Designing a minibinder against a DUF218 domain

The target is a DUF218 domain-containing protein from Actinomycetes. Its binding site is built from helices and neighboring loops, and mixes hydrophobic side chains with polar and charged ones. The binder has 72 residues and includes two helices and several strands. All structures and binding changes here come from computer modelling, and none has been measured.

Target sequence: MSRQYLPVQPPLQHGCAEAIVVLGFPSTRDDRLSTVQRYRTRVAVRSRDRKAGRSVLVFTGRSRGRGRNRRSESAVMAEYAIDALGVDPADVVLEEEAENTWENIRRTVPLIEGFAVVKIASNIIHARRGRRYLHEQAPHLAARLRPAADHRIGELWYLKPFLGVSVLLRR

Starting binder: SLTAEEKEDLGDVMAGFLDEEVSDEGFDADVTYTVTDDGITITIDDGDDTYEITFSKDNEAALLAFYALFTA

Here is the predicted structure of the unmutated complex.
């Protein structure tokens, strides 16, 4: 083991404070909780470390679609966490302006600076993108990353028909 | 076979993932969908052009398998 460098972060033990960034997803077109929002919120809640002194869920994302009366993705998912999954409202923080994954990370960086542990909750492939963006935007926070309890899903294989969309749109 | 409710839910899921991808690629595009007897058609409208992706009933088993990953 190198004596020259040791992490200054506290170990993951009793009393460690954690922030779990929950990446938003579009609500249904009827402005209700969508299936993927439910899934990502469940990943976030099951990612909470029971030994943490504090475990805060930071929901991020604005509304999609038309109309300024739509609730933010952040608010819709947080409501589900509180009402259905029993999360204490005192452990919930909302970020309601981000319009994409890069902004989800950028706008939550100042909200998570004080936490010794950071987790990013989403479906597995999207969570990897979020962690990559955190490394690019705030390497000091990326050094505090710990795995979330994301599920391995076949996202890439079933999204193959969508892989050509970026090529089409670039033209 | 898929009910109308299941088609709506699947449409929301698929359009939602596409909306996430186009937003992350930096495009200002509207993503919508239509449920038809033949399947689900997703429309991406960037203000200048319209792009369509159609998932027919021939794709139903694969779509249900994909959908089931998020409902567990």
């Amino acid at each position: 083991m190198s004596r020259q460098y040791l992490p200054v972060q506290p170990p993951l033990q009793h009393g460690c404070a954690e922030a779990i960034v929950v990446l938003g997803f579009p609500s249904t077109r009827d402005d209700r909780l969508s299936t993927v929002q439910r899934y990502r919120t469940r990943v976030a809640v099951r990612s909470r470390d029971r030994k943490a002194g504090r475990s805060v869920l930071v929901f991020t994302g604005r509304s999609r679609g038309r109309g300024r009366n739509r609730r933010s993705e952040s608010a819709v998912m947080a409501e589900y966490a509180i009402d259905a999954l029993g999360v204490d409202p005192a452990d919930v923080v909302l970020e309601e302006e981000a319009e994409n994954t890069w902004e989800n990370i950028r706008r939550t960086v100042p909200l998570i600076e004080g936490f010794a542990v950071v987790k990013i909750a989403s479906n597995i492939i999207h969570a990897r993108r979020g962690r990559r963006y955190l490394h690019e935007q705030a390497p000091h926070l990326a050094a505090r990353l710990r795995p979330a309890a994301d599920h391995r899903i076949g996202e890439l294989w079933y999204l193959k028909p969508f892989l050509g969309v970026s090529v089409l749109l670039r033209r | 076979s898929l009910t109308a409710e299941e088609k709506e839910d699947l449409g929301d899921v698929m359009a939602g993932f596409l909306d996430e991808e186009v937003s992350d690629e930096g495009f200002d595009a509207d993503v919508t969908y239509t449920v038809t007897d033949d399947g689900i058609t997703i429309t991406i409208d960037d203000g200048d052009d319209t792009y369509e992706i159609t998932f027919s009933k021939d794709n139903e088993a694969a779509l249900l398998a994909f959908y089931a990953l998020f409902t567990a």

Each design adds substitutions to the best binder so far, called the reference. They arrive in groups, so explanations are inferences and cannot single out one cause.

Against the starting reference, D9E+Y51E+F55H likely loses on binding by a wide margin. Binder Glu9 keeps the hydrogen bond to target Thr35. On the binder's third strand, however, Tyr51 lies against target Leu168 and Leu169, and Phe55 against Pro161 and Phe162. Glu51 only grazes Leu168, and His55 makes no lasting contact. Polar replacements seem poorly suited to this hydrophobic surface.

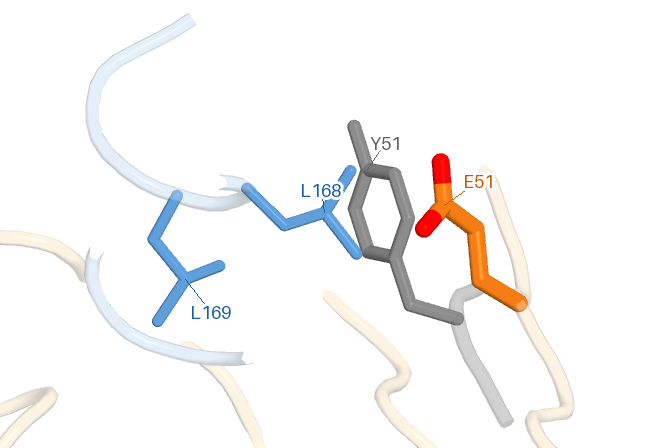
Y51E beside target Leu168 and Leu169, with the old side chain gray, the new one orange and target residues blue. Each close-up shows one of several predicted models, with close polar atoms joined by dashes; the text follows the consensus of the predictions, so the two can differ.

Assuming the binder acquires D12H+D19I, the complex is predicted to be more stable. In the first helix, binder Asp12 touches target Thr28 and hydrogen-bonds to the Arg29 backbone. His12 spreads along the target loop from Phe25 to Thr28 and bonds to the Ser27 backbone, plausibly because a ring offers more surface. Binder Ile19 keeps contact with target Pro26 but gives up the salt bridge to Arg64, which pairs with binder Glu20 and Asp24 instead. This design becomes the reference.

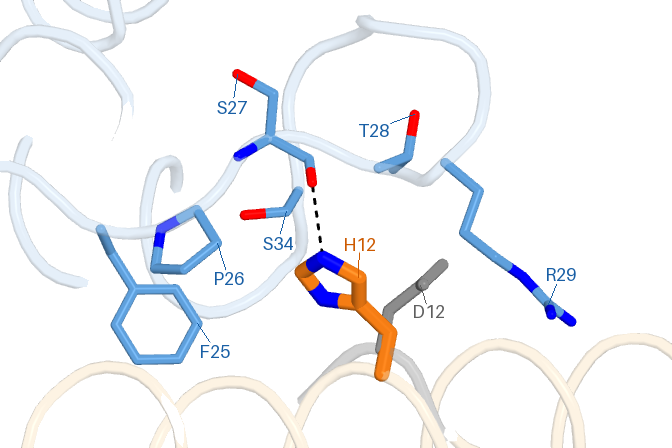
D12H beside the target stretch from Phe25 to Arg29.

Predicted binding by the A65F+F66V variant trails that of the reference. In the second helix, binder Phe66 rests on target Tyr158, Leu159 and Phe162, and Ala65 on Tyr158. Neither replacement holds a steady contact. Valine is probably too short, and a ring placed one position earlier does not make up for it.

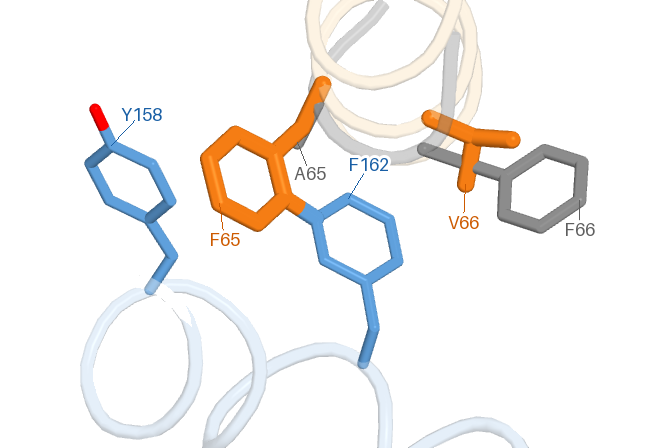
A65F and F66V near target Tyr158 and Phe162, with the old binder laid onto the new pose.

Against the reference, F17V+Y51I likely loses heavily on binding. Binder Phe17, in the first helix, fits among target Phe25, Val36, Asn123 and Leu159, whereas Val17 reaches just Phe25 and Phe162. Binder Ile51 loses hold of target Leu168 and Leu169. Both replacements are hydrophobic, which suggests that size and shape matter too.

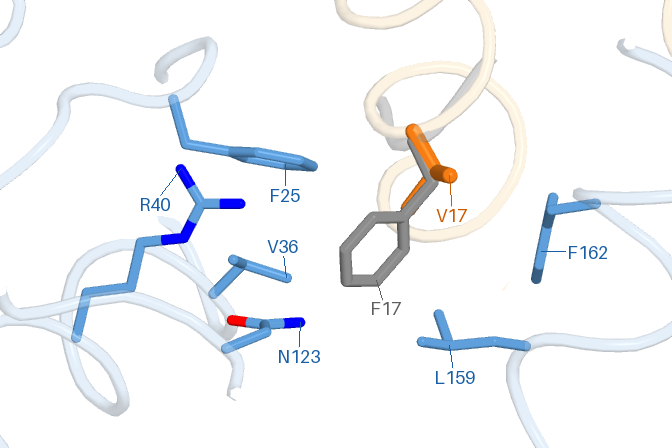
F17V among target Phe25, Val36, Asn123, Leu159 and Phe162.

With E8Q+V13K+F70L, the complex is expected to be much less stable. The model cannot place this binder reliably, so only the old contacts can guide us. Binder Glu8 forms a salt bridge with target Arg29, Val13 touches Thr35 and Val36, and Phe70 touches Val36 and Tyr39. A charged lysine and a smaller leucine may both fit badly around the target's nonpolar Val36.

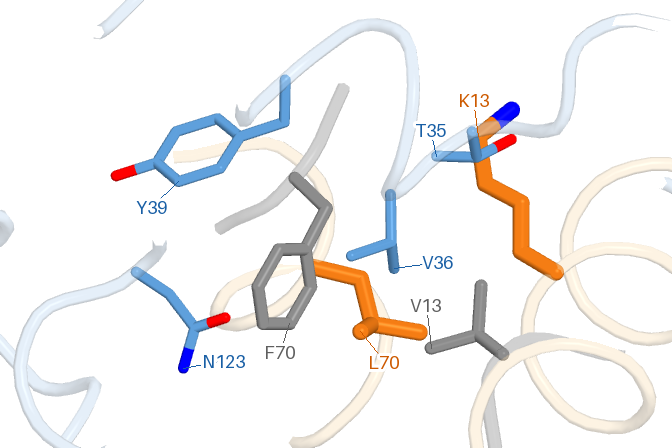
V13K and F70L near target Thr35, Val36 and Tyr39, with the variant laid onto the reference pose.

Predicted binding by M14F+I44E falls far behind that of the reference, and no dependable arrangement emerges. In the reference, binder Met14 meets target Phe162, and Ile44, on the second strand, meets Leu169. Burying a carboxylate against leucine would be costly, and a rigid ring at binder position 14 might add crowding.

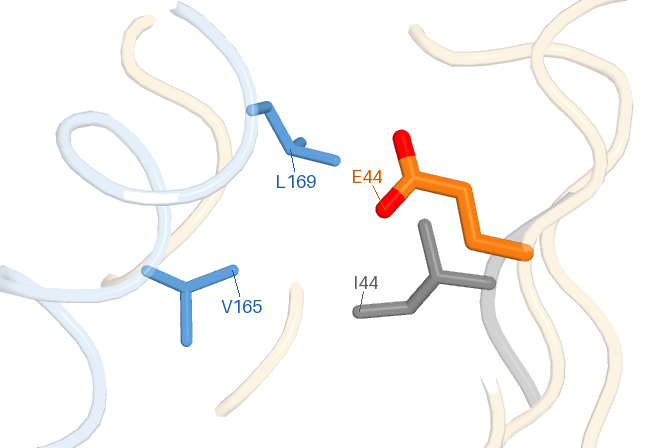
I44E near target Val165 and Leu169, with the variant laid onto the reference pose.

Against the reference, E21I+Y51F+A72S likely loses a great deal of binding. Its docking is too uncertain to read. Binder Glu21 pairs with target Arg129 and touches Ser166, and isoleucine cannot supply that charge. The other changes look milder: binder Tyr51 loses its hydroxyl beside target Leu168 and Leu169, and terminal Ala72 hardly reaches target Arg152 to begin with.

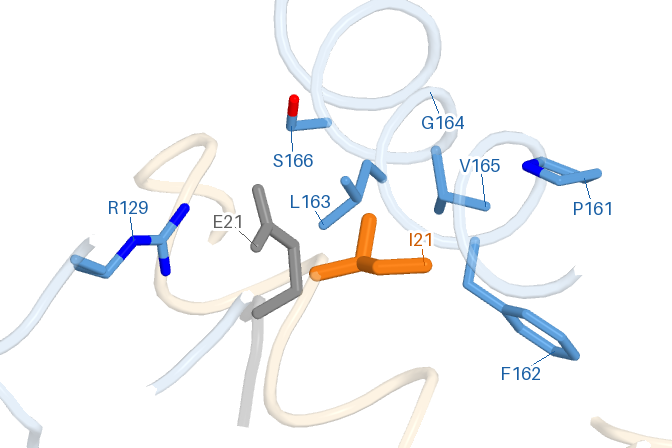
E21I near target Arg129 and Ser166, with the variant laid onto the reference pose.

If the binder takes D9Y+T71Q, the modelled complex is far less stable. Binder Asp9 hydrogen-bonds to target Thr35, which Tyr9 merely brushes. Binder Thr71 has only a faint contact with the same residue, and Gln71 has no steady one. Binder Val13, Ala65 and Leu69 also lose contacts, hinting at a wider shift, though these changes hardly explain so large a drop.

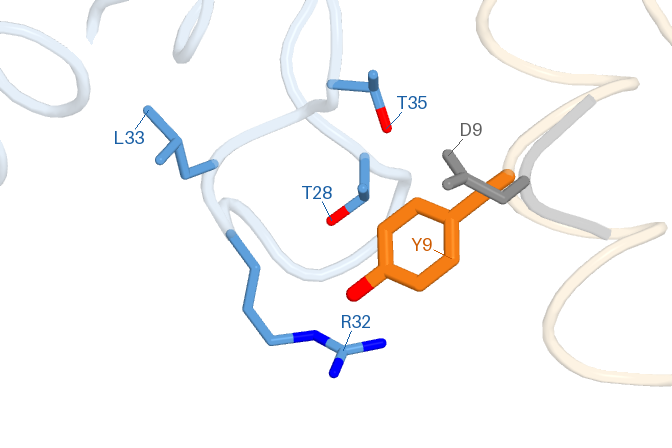
D9Y near target Thr28, Arg32, Leu33 and Thr35.

Computed binding by H12M+F70Y lags far behind that of the reference, with no trustworthy placement. Methionine lacks the ring and polar nitrogens that binder His12 presents to the target's Phe25 to Thr28 loop. Tyrosine at binder position 70 adds a hydroxyl near target Val36 and Tyr39, where it may lack room or a partner.

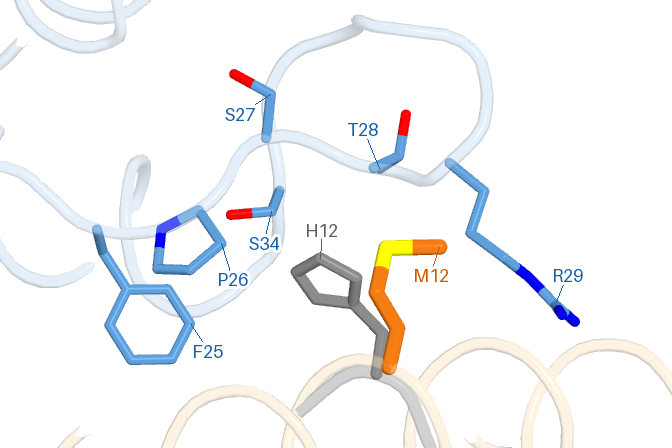
H12M beside target Phe25 to Arg29, with the variant laid onto the reference pose.

Against the reference, D24E+F27E likely loses badly on binding, and the model settles on no clear complex. Binder Asp24, late in the first helix, bridges target Arg64 and Arg129 and hydrogen-bonds to both the side chain and backbone of Thr101. Glutamate keeps the charge but may be too long for this network. In the following loop, binder Phe27 covers target Ser166, Leu169 and Arg170, a job glutamate would probably do poorly.

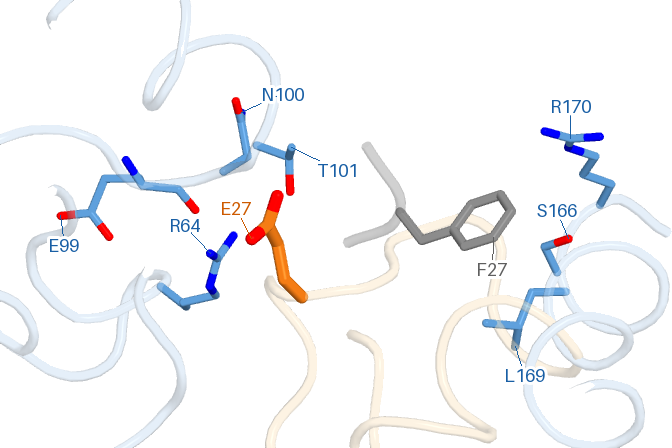
F27E near target Ser166, Leu169 and Arg170, with the variant laid onto the reference pose.

Assuming the binder acquires M14I+E20Q, the complex is predicted to be about as stable as before. Binder Ile14 touches target Phe162 as methionine does. Binder Glu20 forms salt bridges with target Arg40 and Arg64 and a hydrogen bond with His126; Gln20 instead hydrogen-bonds to Arg40 and leans on the other two. A neutral polar group thus appears tolerable here, at least alongside Ile14. The reference stays unchanged.

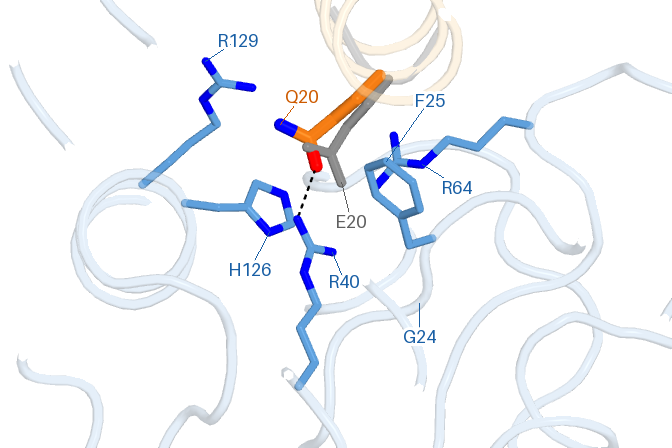
E20Q among target Arg40, Arg64, His126 and Arg129.

Predicted binding by the I19Y+L69M variant falls short of the reference. In the second helix, binder Met69 preserves leucine's contacts with target Glu155 and Tyr158. Binder Tyr19 leaves target Pro26 and hydrogen-bonds to Arg64, while binder Glu20 and Asp24 lose their salt bridges to that arginine. The new bond may come at the expense of better ones.

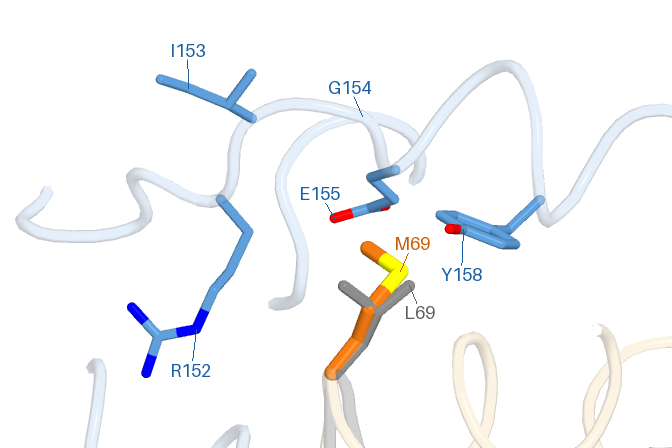
L69M near target Arg152, Glu155 and Tyr158.

Against the reference, F17L+I44L likely loses on binding. Binder Leu17 retains target Phe25 but lets go of Val36, Asn123 and Leu159, and binder Leu44 slips off target Leu169. Like valine, leucine seems unable to fill the space that the Phe17 ring occupies.

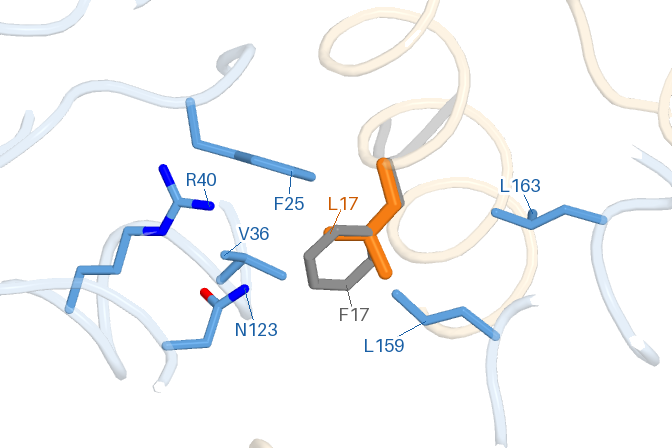
F17L among target Phe25, Val36, Asn123 and Leu159.

With H12S+F17L+Y51V, the complex is expected to be less stable. Binder Ser12 scarcely reaches target Thr28, Leu17 again holds only Phe25, and Val51 falls away from Leu168 and Leu169. Each substitution trades a ring for something smaller. New contacts elsewhere, including binder Ile53 against target Val165, apparently do not compensate.

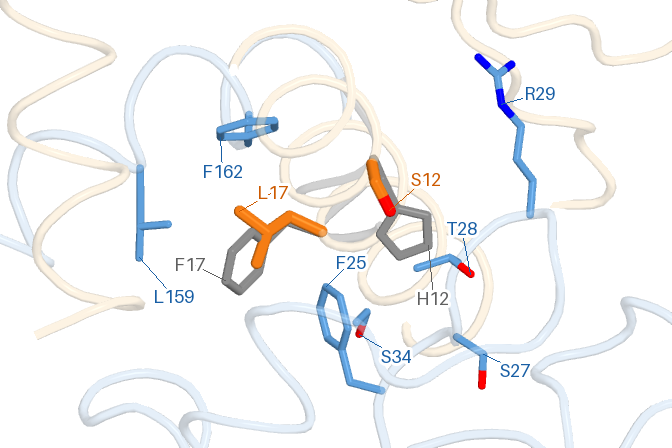
H12S and F17L near target Phe25, Ser27, Thr28 and Leu159.

Computed binding by I19N+Y33H+L69V trails that of the reference by a long way. Binder Asn19 abandons target Pro26 and just skims Arg64. On the first strand, binder Tyr33 lies against target Arg29 and hydrogen-bonds to it, and His33 sustains neither interaction. Binder Val69 touches target Gly154 in place of Glu155 and Tyr158. Smaller side chains seem to loosen several separate parts of the interface.

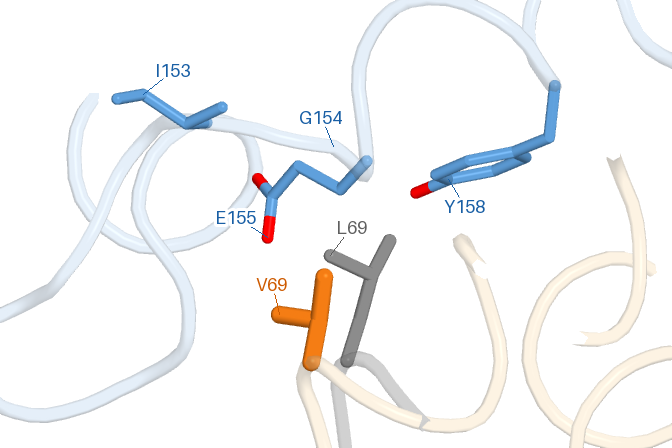
L69V near target Gly154, Glu155 and Tyr158.

Against the reference, V13M+A62F+L69H likely wins on binding. Binder Met13 keeps valine's contacts with target Thr35 and Val36. In the second helix, binder Phe62 rests on target Tyr158, which alanine hardly reaches. Binder His69 keeps Glu155 and Tyr158 of the target as neighbors, while adding a hydrogen bond to Glu155 and packing and a backbone hydrogen bond with Arg152. These gains plausibly outweigh losses such as the salt bridge from binder Glu8 to target Arg29. The substitutions are carried forward.

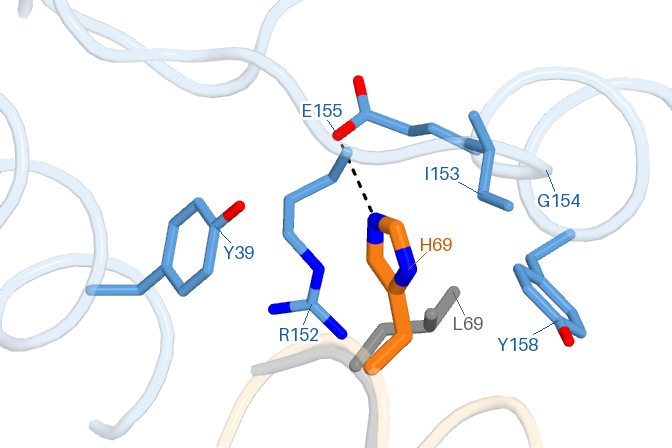
L69H near target Arg152, Glu155 and Tyr158.

The best design overall is therefore D12H+V13M+D19I+A62F+L69H. Its interface is modelled with confidence, and its predicted binding is far better than that of the starting binder.

Final binder: SLTAEEKEDLGHMMAGFLIEEVSDEGFDADVTYTVTDDGITITIDDGDDTYEITFSKDNEAFLLAFYAHFTA

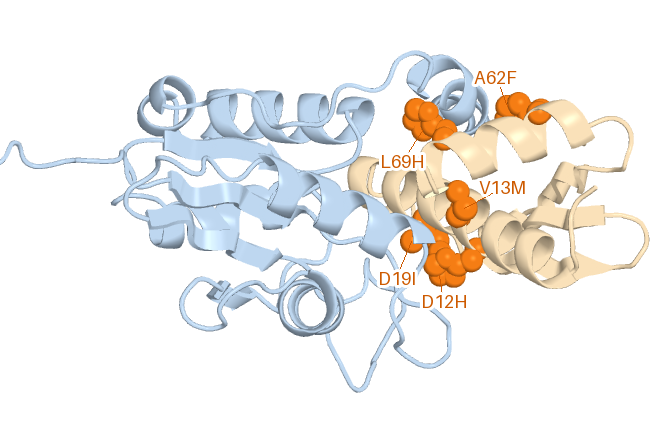
The final complex, with the target pale blue, the binder pale orange and side chains that differ from the start as orange spheres.

The predictions favor a binder that covers this target's hydrophobic surface with large, well-fitted side chains. Binder Phe17 fills the space by target Phe25, Val36 and Leu159, Phe62 and Phe66 flank target Tyr158, and Phe70 meets target Tyr39. Binder Phe27, Ile44 and Tyr51 gather around target Leu169, while Phe55 and either methionine or isoleucine at position 14 cover target Phe162. The favored design also has binder Met13 against target Val36 and Ile19 against target Pro26.

In the polar regions, the predictions favor histidine at binder positions 12 and 69, where it combines packing with hydrogen bonding, and acidic Glu21 and Asp24 facing target Arg129, with Asp24 also holding Arg64 and Thr101. Binder position 20 appears to accept glutamate or glutamine. Although no substitution is tested alone, the pattern argues against shrinking the aromatic side chains, putting charges against the target's hydrophobic patches, or disturbing the network around target Arg64 and Arg129.